A minibinder against a bacterial uracil-DNA glycosylase-like protein

We started with a helical minibinder of 76 residues, which sat with its first and third helices against a bacterial uracil-DNA glycosylase-like domain-containing protein. Nothing here was measured: the structures and binding outcomes were all computed.

The target sequence: MHCRSFPPIASPGSWVLILGTMPGKVSLREQQYYAHPQNLFWRITAEILGFDATSAYPLRVSSLKDHGVALWDVLQSCTRESSLDADIVAHTIVPNDFGRFFTACPDIRRVCFNGAKAAALYARHVKPFLQDAPTVEYVQLPSTSPANAAIPRADKLRAWSVIKHNA

The starting binder: QLSPEEKRRAAFERAKRRFKRIKKMYEELREKGKITPEDEEALRKLEEAFERGELSPEEKRLLAQLAFKLFEVLQQ

The predicted pose of the binder on its target:
């Protein structure tokens, strides 16, 4: 099964980039980032940034952009042998072009990984190949996936607060 | 570490390399008929700024906007 990730949500002035691995099955079907109803991404980001998590998707996207938050995934495409993300065929991995992204968004100061898998793939397939490595802080965040139910919401909110601009 | 003048020069040289890459990509867009008069004016303005040896805050923003538009056009 061939999978393609979405274009980024971003603006030239974005200061923080949030990265997942690849959109899940529900997100690919709906063509929306984090569309699974049990994924906490929108509820957590809405609480931190102060927007309505139940608003229409385009309004939620605008709210991220208004707060300087960019959203993307590490992989541009890959083949999965099943519908599970764990079954990514390693030799089919094509990462997104982060060199070009950082050129387009020069004010990025923090890159946050939604879960360990995104961090690991970025470290393996992206970071060693950046020609003009950006001066950014890399932060791994607890995954918003429903599979990460063991971490209390308050702890997730505390960790995710790094996406709020410290003016 | 670096003095304020050394930081400014380093930032300028990074912007200059970035602009060289952007110009090359816009040549491709020009050949495909995807460049606008606004794009041409921005490129000309930045060329003059780099010849001057300094970018204003507005010119830095213009450079970022050109790069971002190029990035969006080259997405799938």
């Amino acid at each position: 099964m061939h999978c393609r990730s979405f274009p980024p949500i971003a603006s030239p002035g974005s200061w923080v980039l949030i990265l997942g691995t690849m959109p899940g099955k529900v997100s690919l079907r709906e063509q929306q980032y984090y569309a699974h109803p049990q994924n906490l991404f929108w509820r957590i980001t809405a609480e931190i940034l102060g927007f309505d998590a139940t608003s229409a998707y385009p309004l939620r996207v605008s709210s991220l952009k208004d707060h300087g938050v960019a959203l993307w995934d590490v992989l541009q495409s890959c083949t999965r042998e099943s519908s599970l993300d764990a079954d990514i065929v390693a030799h089919t991995i094509v990462p997104n072009d982060f060199g070009r992204f950082f050129t387009a968004c020069p004010d990025i100061r923090r890159v946050c990984f939604n879960g360990a898998k995104a961090a690991a793939l970025y470290a393996r397939h992206v970071k060693p190949f950046l020609q003009d490595a950006p001066t950014v802080e890399y932060v791994q965040l607890p995954s918003t996936s429903p599979a990460n139910a063991a971490i209390p919401r308050a702890d997730k909110l505390r960790a995710w607060s790094v996406i709020k601009h410290n003016a | 570490q670096l003095s304020p003048e050394e930081k400014r020069r380093a930032a300028f040289e990074r912007a200059k390399r970035r602009f060289k890459r952007i110009k090359k990509m816009y040549e491709e867009l020009r050949e495909k008929g995807k460049i606008t008069p606004e794009d041409e004016e921005a490129l000309r303005k930045l060329e003059e700024a780099f010849e001057r040896g300094e970018l204003s805050p507005e010119e830095k923003r213009l450079l970022a906007q050109l790069a971002f538009k190029l990035f969006e056009v080259l997405q799938q």

On the binder's third helix, F71 nestled among target P8, W72, R100, F101 and A104, while F68 lay against target A10, S11, P12, A104 and C105. From the first helix, R18 and R21 hydrogen-bonded to target T103, and R21 also paired with target D132. Each step changed the best binder so far, which we'll call the template.

Step 1. We began with F to N at position 71, and with that swap in place, predicted binding was worse. The binder's ring had filled a largely nonpolar pocket around target P8, W72 and F101. Asparagine, smaller and polar, probably could not fill it, and the variant had no reliable placement on the target.

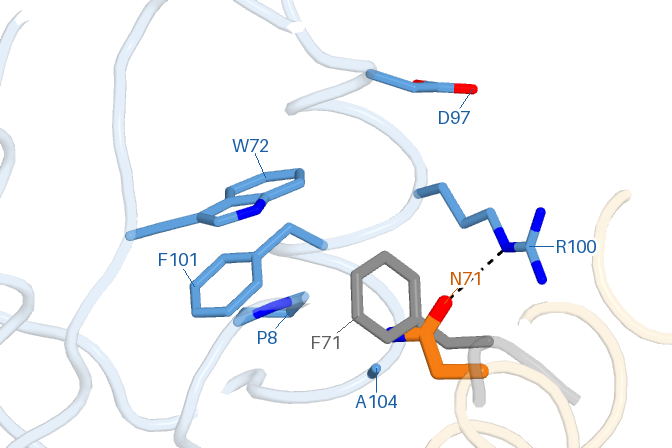
F to N at position 71, with the old side chain gray, the new one orange, and target P8, W72, D97, R100, F101 and A104 blue. In every panel, a dashed line is a polar contact in that particular model; the discussion ignores those that don't recur across predictions.

Step 2. Carrying R to K at position 17, the binder was predicted to bind about as well as the template. The arginine had only grazed target D132, and lysine made no lasting contact, so there seemed little to lose. We kept the arginine.

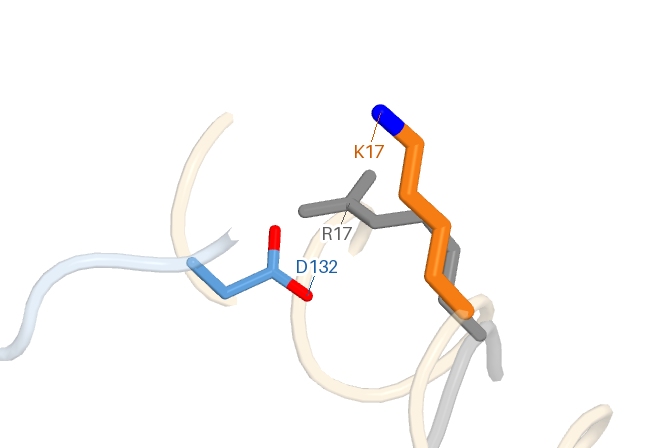
R to K at position 17, with target D132.

Step 3. The swap of M to R at position 25 weakened predicted affinity. Methionine had no regular partner, and with arginine the binder's placement became uncertain. Target R100 lay nearby, so repulsion between positive charges was a plausible cause.

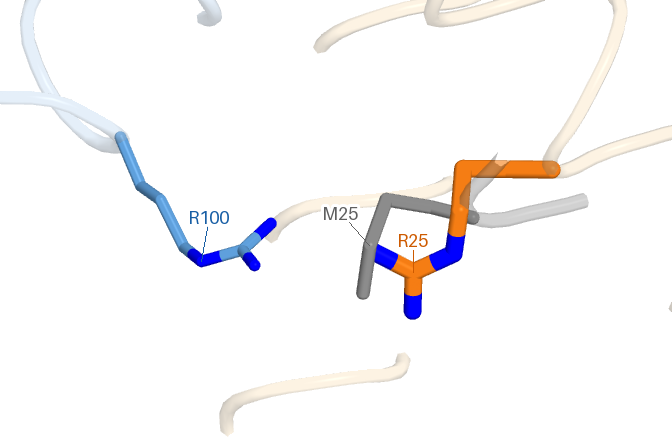
M to R at position 25, with target R100.

Step 4. With R to Q at position 18 and L to K at position 63, binding was expected to be comparable. Glutamine gave up arginine's hydrogen bond to the target T103 backbone and merely brushed target F102 and T103. Binder K63 now skimmed target P106, and binder I22 settled against target T103, perhaps compensating. Neither swap was kept.

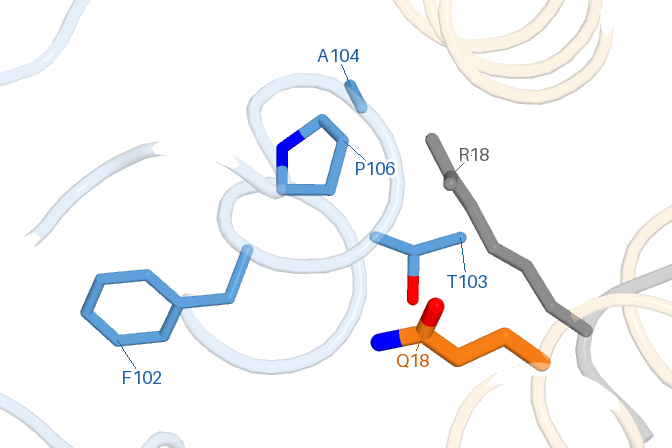
R to Q at position 18, with target F102, T103, A104 and P106.

Step 5. Together, R to K at position 18 and A to M at position 67 were predicted to weaken binding. Both original residues had touched target T103, and no dependable arrangement emerged without them. Lysine's shorter reach or methionine's bulk could have been responsible.

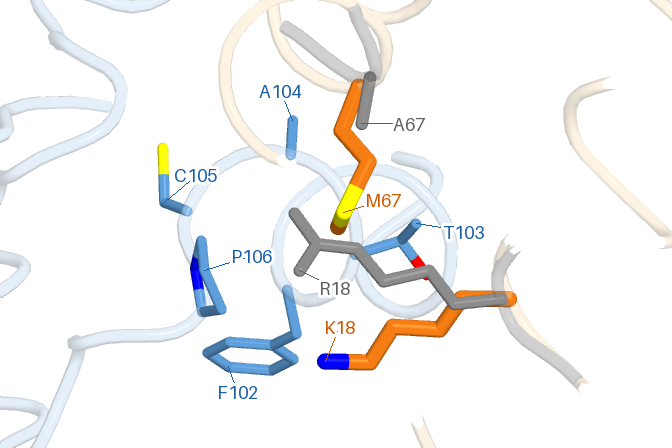
R to K at position 18 and A to M at position 67, overlaid on the earlier pose beside target F102 through P106.

Step 6. For modelled binding, R to S at position 18 with A to W at position 67 was detrimental. The complex was poorly defined. Serine may have been too short to reach target T103, or tryptophan too large to fit beside it; we could not separate the two.

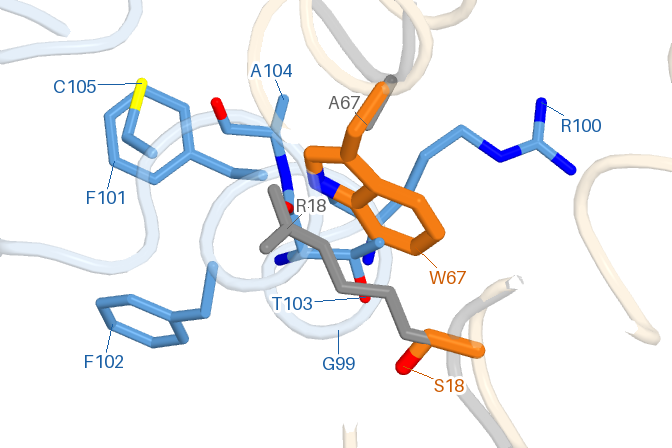
R to S at position 18 and A to W at position 67, overlaid on the earlier pose beside target G99 through C105.

Step 7. With R to H at position 18 alone, the binder was predicted to bind worse. It found no convincing fit, perhaps because a short, rigid ring could not follow arginine's flexible path along target T103 and P106. The starting design remained the template.

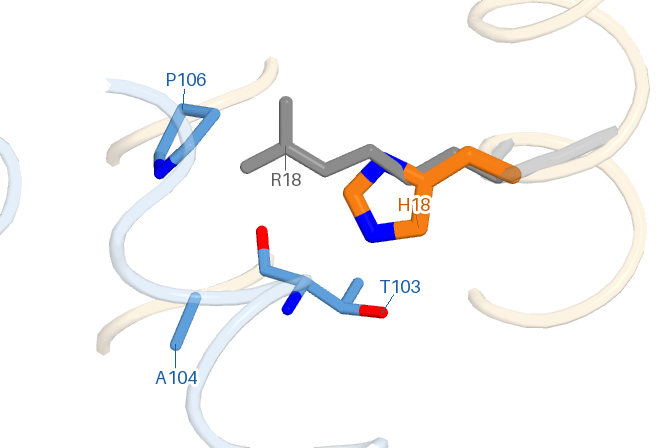
R to H at position 18, overlaid on the earlier pose beside target T103, A104 and P106.

Step 8. Carrying M to E at position 25, the design was computed to be a stronger binder than the template. Where methionine had lacked a steady partner, glutamate formed a salt bridge with target R100. That suggested R100 welcomed a negative neighbour, consistent with step 3. This variant became the template.

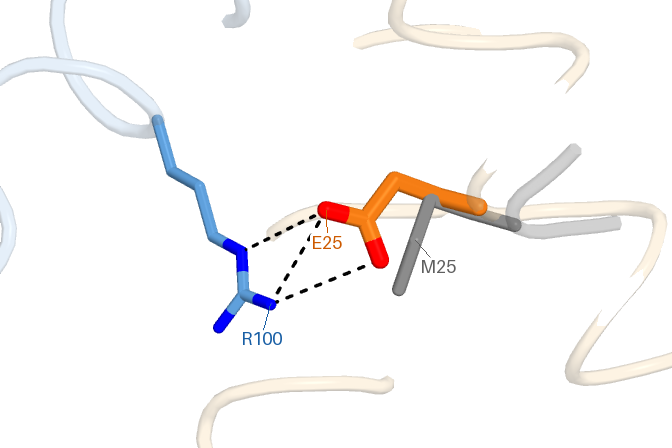
M to E at position 25, with target R100.

Step 9. Next, E to A at position 25 lowered predicted affinity. Alanine could neither reach target R100 nor offset its charge, which probably explained why the binder no longer settled clearly into place. Glutamate stayed.

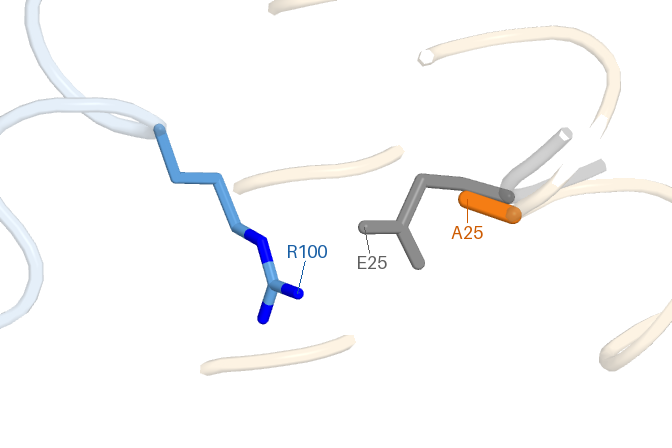
E to A at position 25, with target R100.

Step 10. With R to E at position 61 and L to F at position 74, binding was expected to be poorer. Position 61 made no steady contact either way, and phenylalanine leaned on target R100 as leucine had. The contacts did not explain the loss.

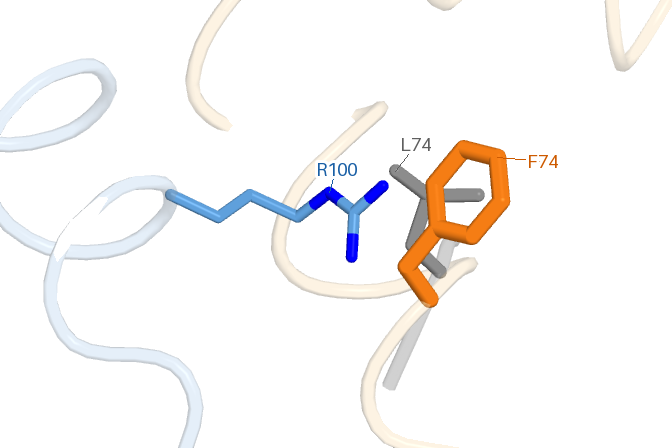
L to F at position 74, with target R100.

Step 11. Combining R to D at position 17 with F to Q at position 71 was predicted to weaken binding greatly. In this template, binder R17 formed a salt bridge with target D132, which aspartate might instead repel. Glutamine, meanwhile, left the pocket by target W72 without its ring. Either swap could have left the placement as uncertain as it was.

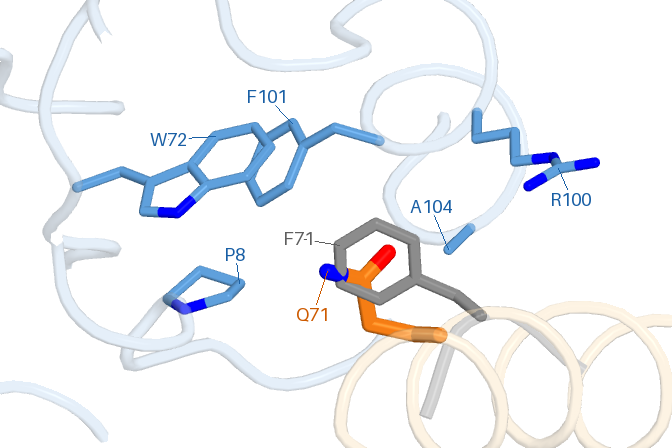
F to Q at position 71, with target P8, W72, R100, F101 and A104.

Step 12. For predicted binding, R to Y at position 18 was harmful. Arginine had rested along target T103 and P106, whereas tyrosine gave no trustworthy arrangement. As with histidine, a rigid ring seemed ill suited to that surface.

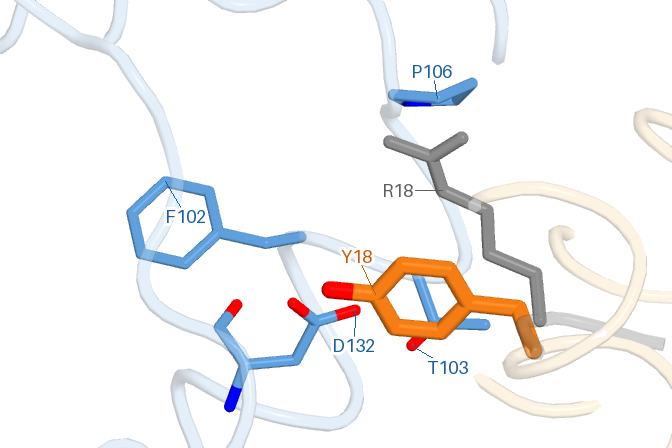
R to Y at position 18, overlaid on the earlier pose beside target F102, T103, P106 and D132.

Step 13. With A to L at position 67 in place, modelled binding was far worse. Alanine's methyl group had sat against target T103, and the leucine variant could not be placed reliably. There was probably no room for more bulk, a reading that also fitted steps 5 and 6.

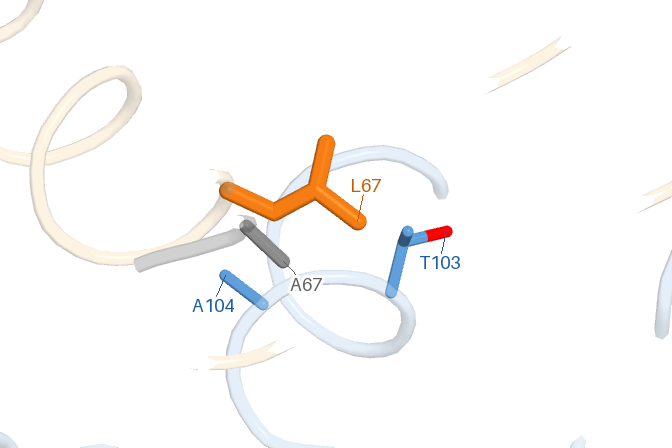
A to L at position 67, with target T103 and A104.

Step 14. Carrying R to M at position 18 and L to E at position 74, the design was predicted to be a far stronger binder. The pose shifted. Binder M18 lay across target G99, R100 and T103, and E74 replaced leucine's packing against target R100 with a salt bridge. Binder R21 left target T103 and D132 to pair with D97, while binder R14 and L70 met target D132 and R100, respectively. Snugger packing and better charge pairing may both have contributed, and both swaps entered the template.

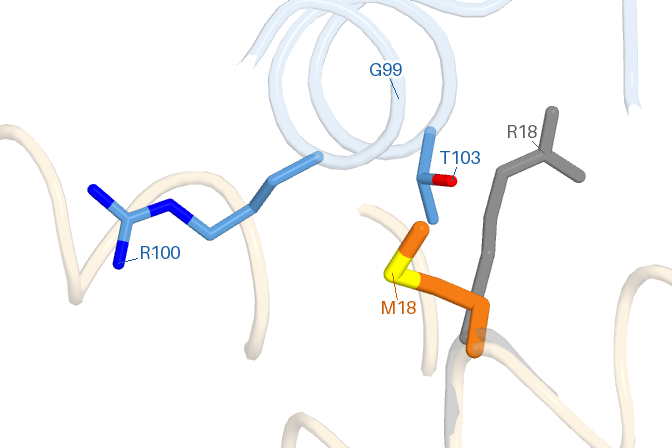
R to M at position 18, with the old binder overlaid on the new pose beside target G99, R100 and T103.

Step 15. Then E to M at position 25 improved predicted affinity. The salt bridge to target R100 gave way to packing against it. Binder R14 gained a hydrogen bond to the target Q131 backbone, while binder R17 lost its bridge to target D132 and binder L70 left target R100. With binder E74 now supplying a negative partner, nonpolar contact was plausibly worth more than a second acid. We carried methionine forward.

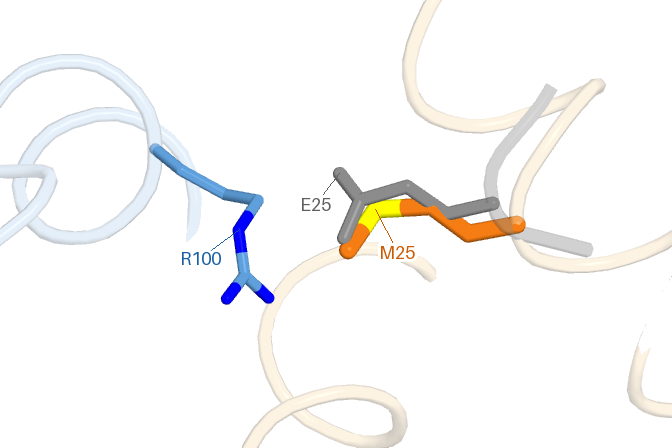
E to M at position 25, with target R100.

Step 16. After E to F at position 74, binding was expected to be far poorer. The swap removed the salt bridge to target R100, and no clear bound arrangement remained. This pointed to the glutamate's charge as important in this template.

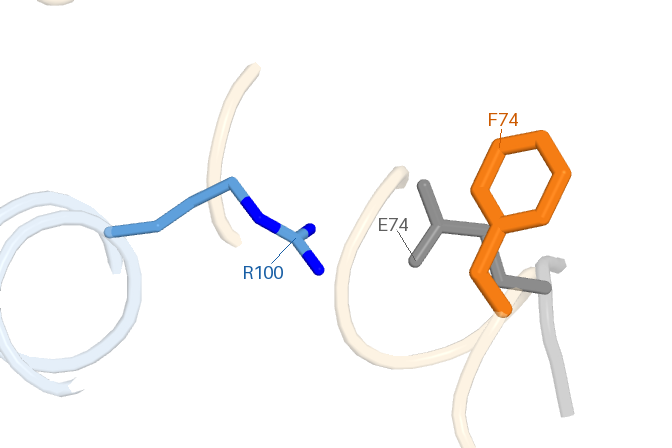
E to F at position 74, overlaid on the earlier pose beside target R100.

Step 17. Our calculations predicted that I to K at position 22 would sharply weaken binding. Isoleucine had only lightly touched target T103, so that contact hardly explained the variant's doubtful placement. Lysine may have brought positive charge too near target R100, or disturbed the binder's own packing.

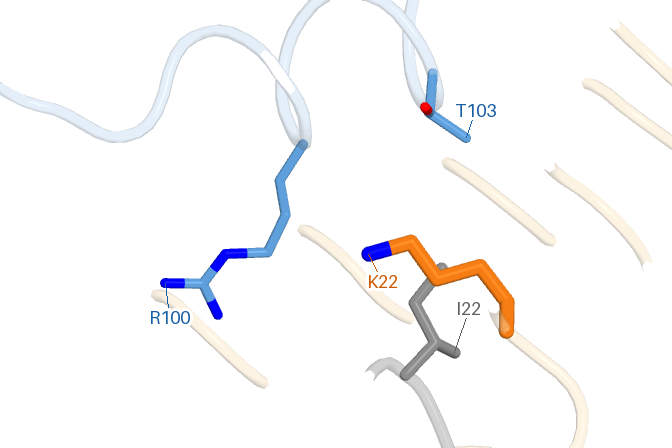
I to K at position 22, with target R100 and T103.

Step 18. For computed binding, M to A at position 25 with F to Q at position 68 was severely detrimental. Methionine had rested on target R100, and phenylalanine had covered target A10 through P12, A104 and C105. The variant had no settled fit, and either loss of nonpolar surface could have contributed.

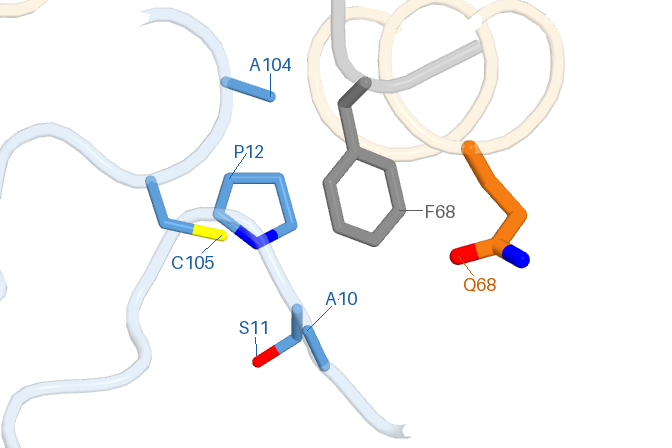
F to Q at position 68, with target A10, S11, P12, A104 and C105.

The best design overall came from step 15: QLSPEEKRRAAFERAKRMFKRIKKMYEELREKGKITPEDEEALRKLEEAFERGELSPEEKRLLAQLAFKLFEVEQQ

It was predicted to bind far better than the start, with a confidently modelled interface. It differed only by R to M at position 18 and L to E at position 74, since position 25 had returned to methionine.

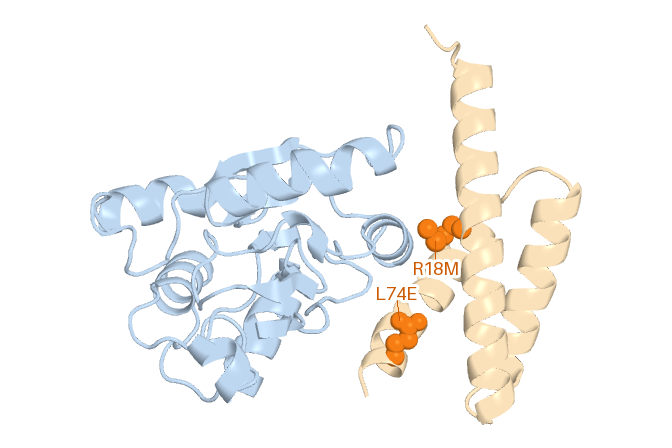
The final complex, with the target pale blue, the binder pale orange, and side chains that differ from the start as orange spheres.

So what did this target want? The predictions favored phenylalanine at binder position 71, in the pocket by target W72, and probably at position 68, though that was never changed alone. Around target R100, they favored glutamate at position 74 with flexible, nonpolar methionines at 18 and 25; an acid at 25 helped only before 74 supplied one. They also favored a small alanine at position 67, against target T103. The choices they disfavored were bulk at 67, lysine at 22, arginine or alanine at 25, rings at 18 or 74, and polar amides in place of the phenylalanines.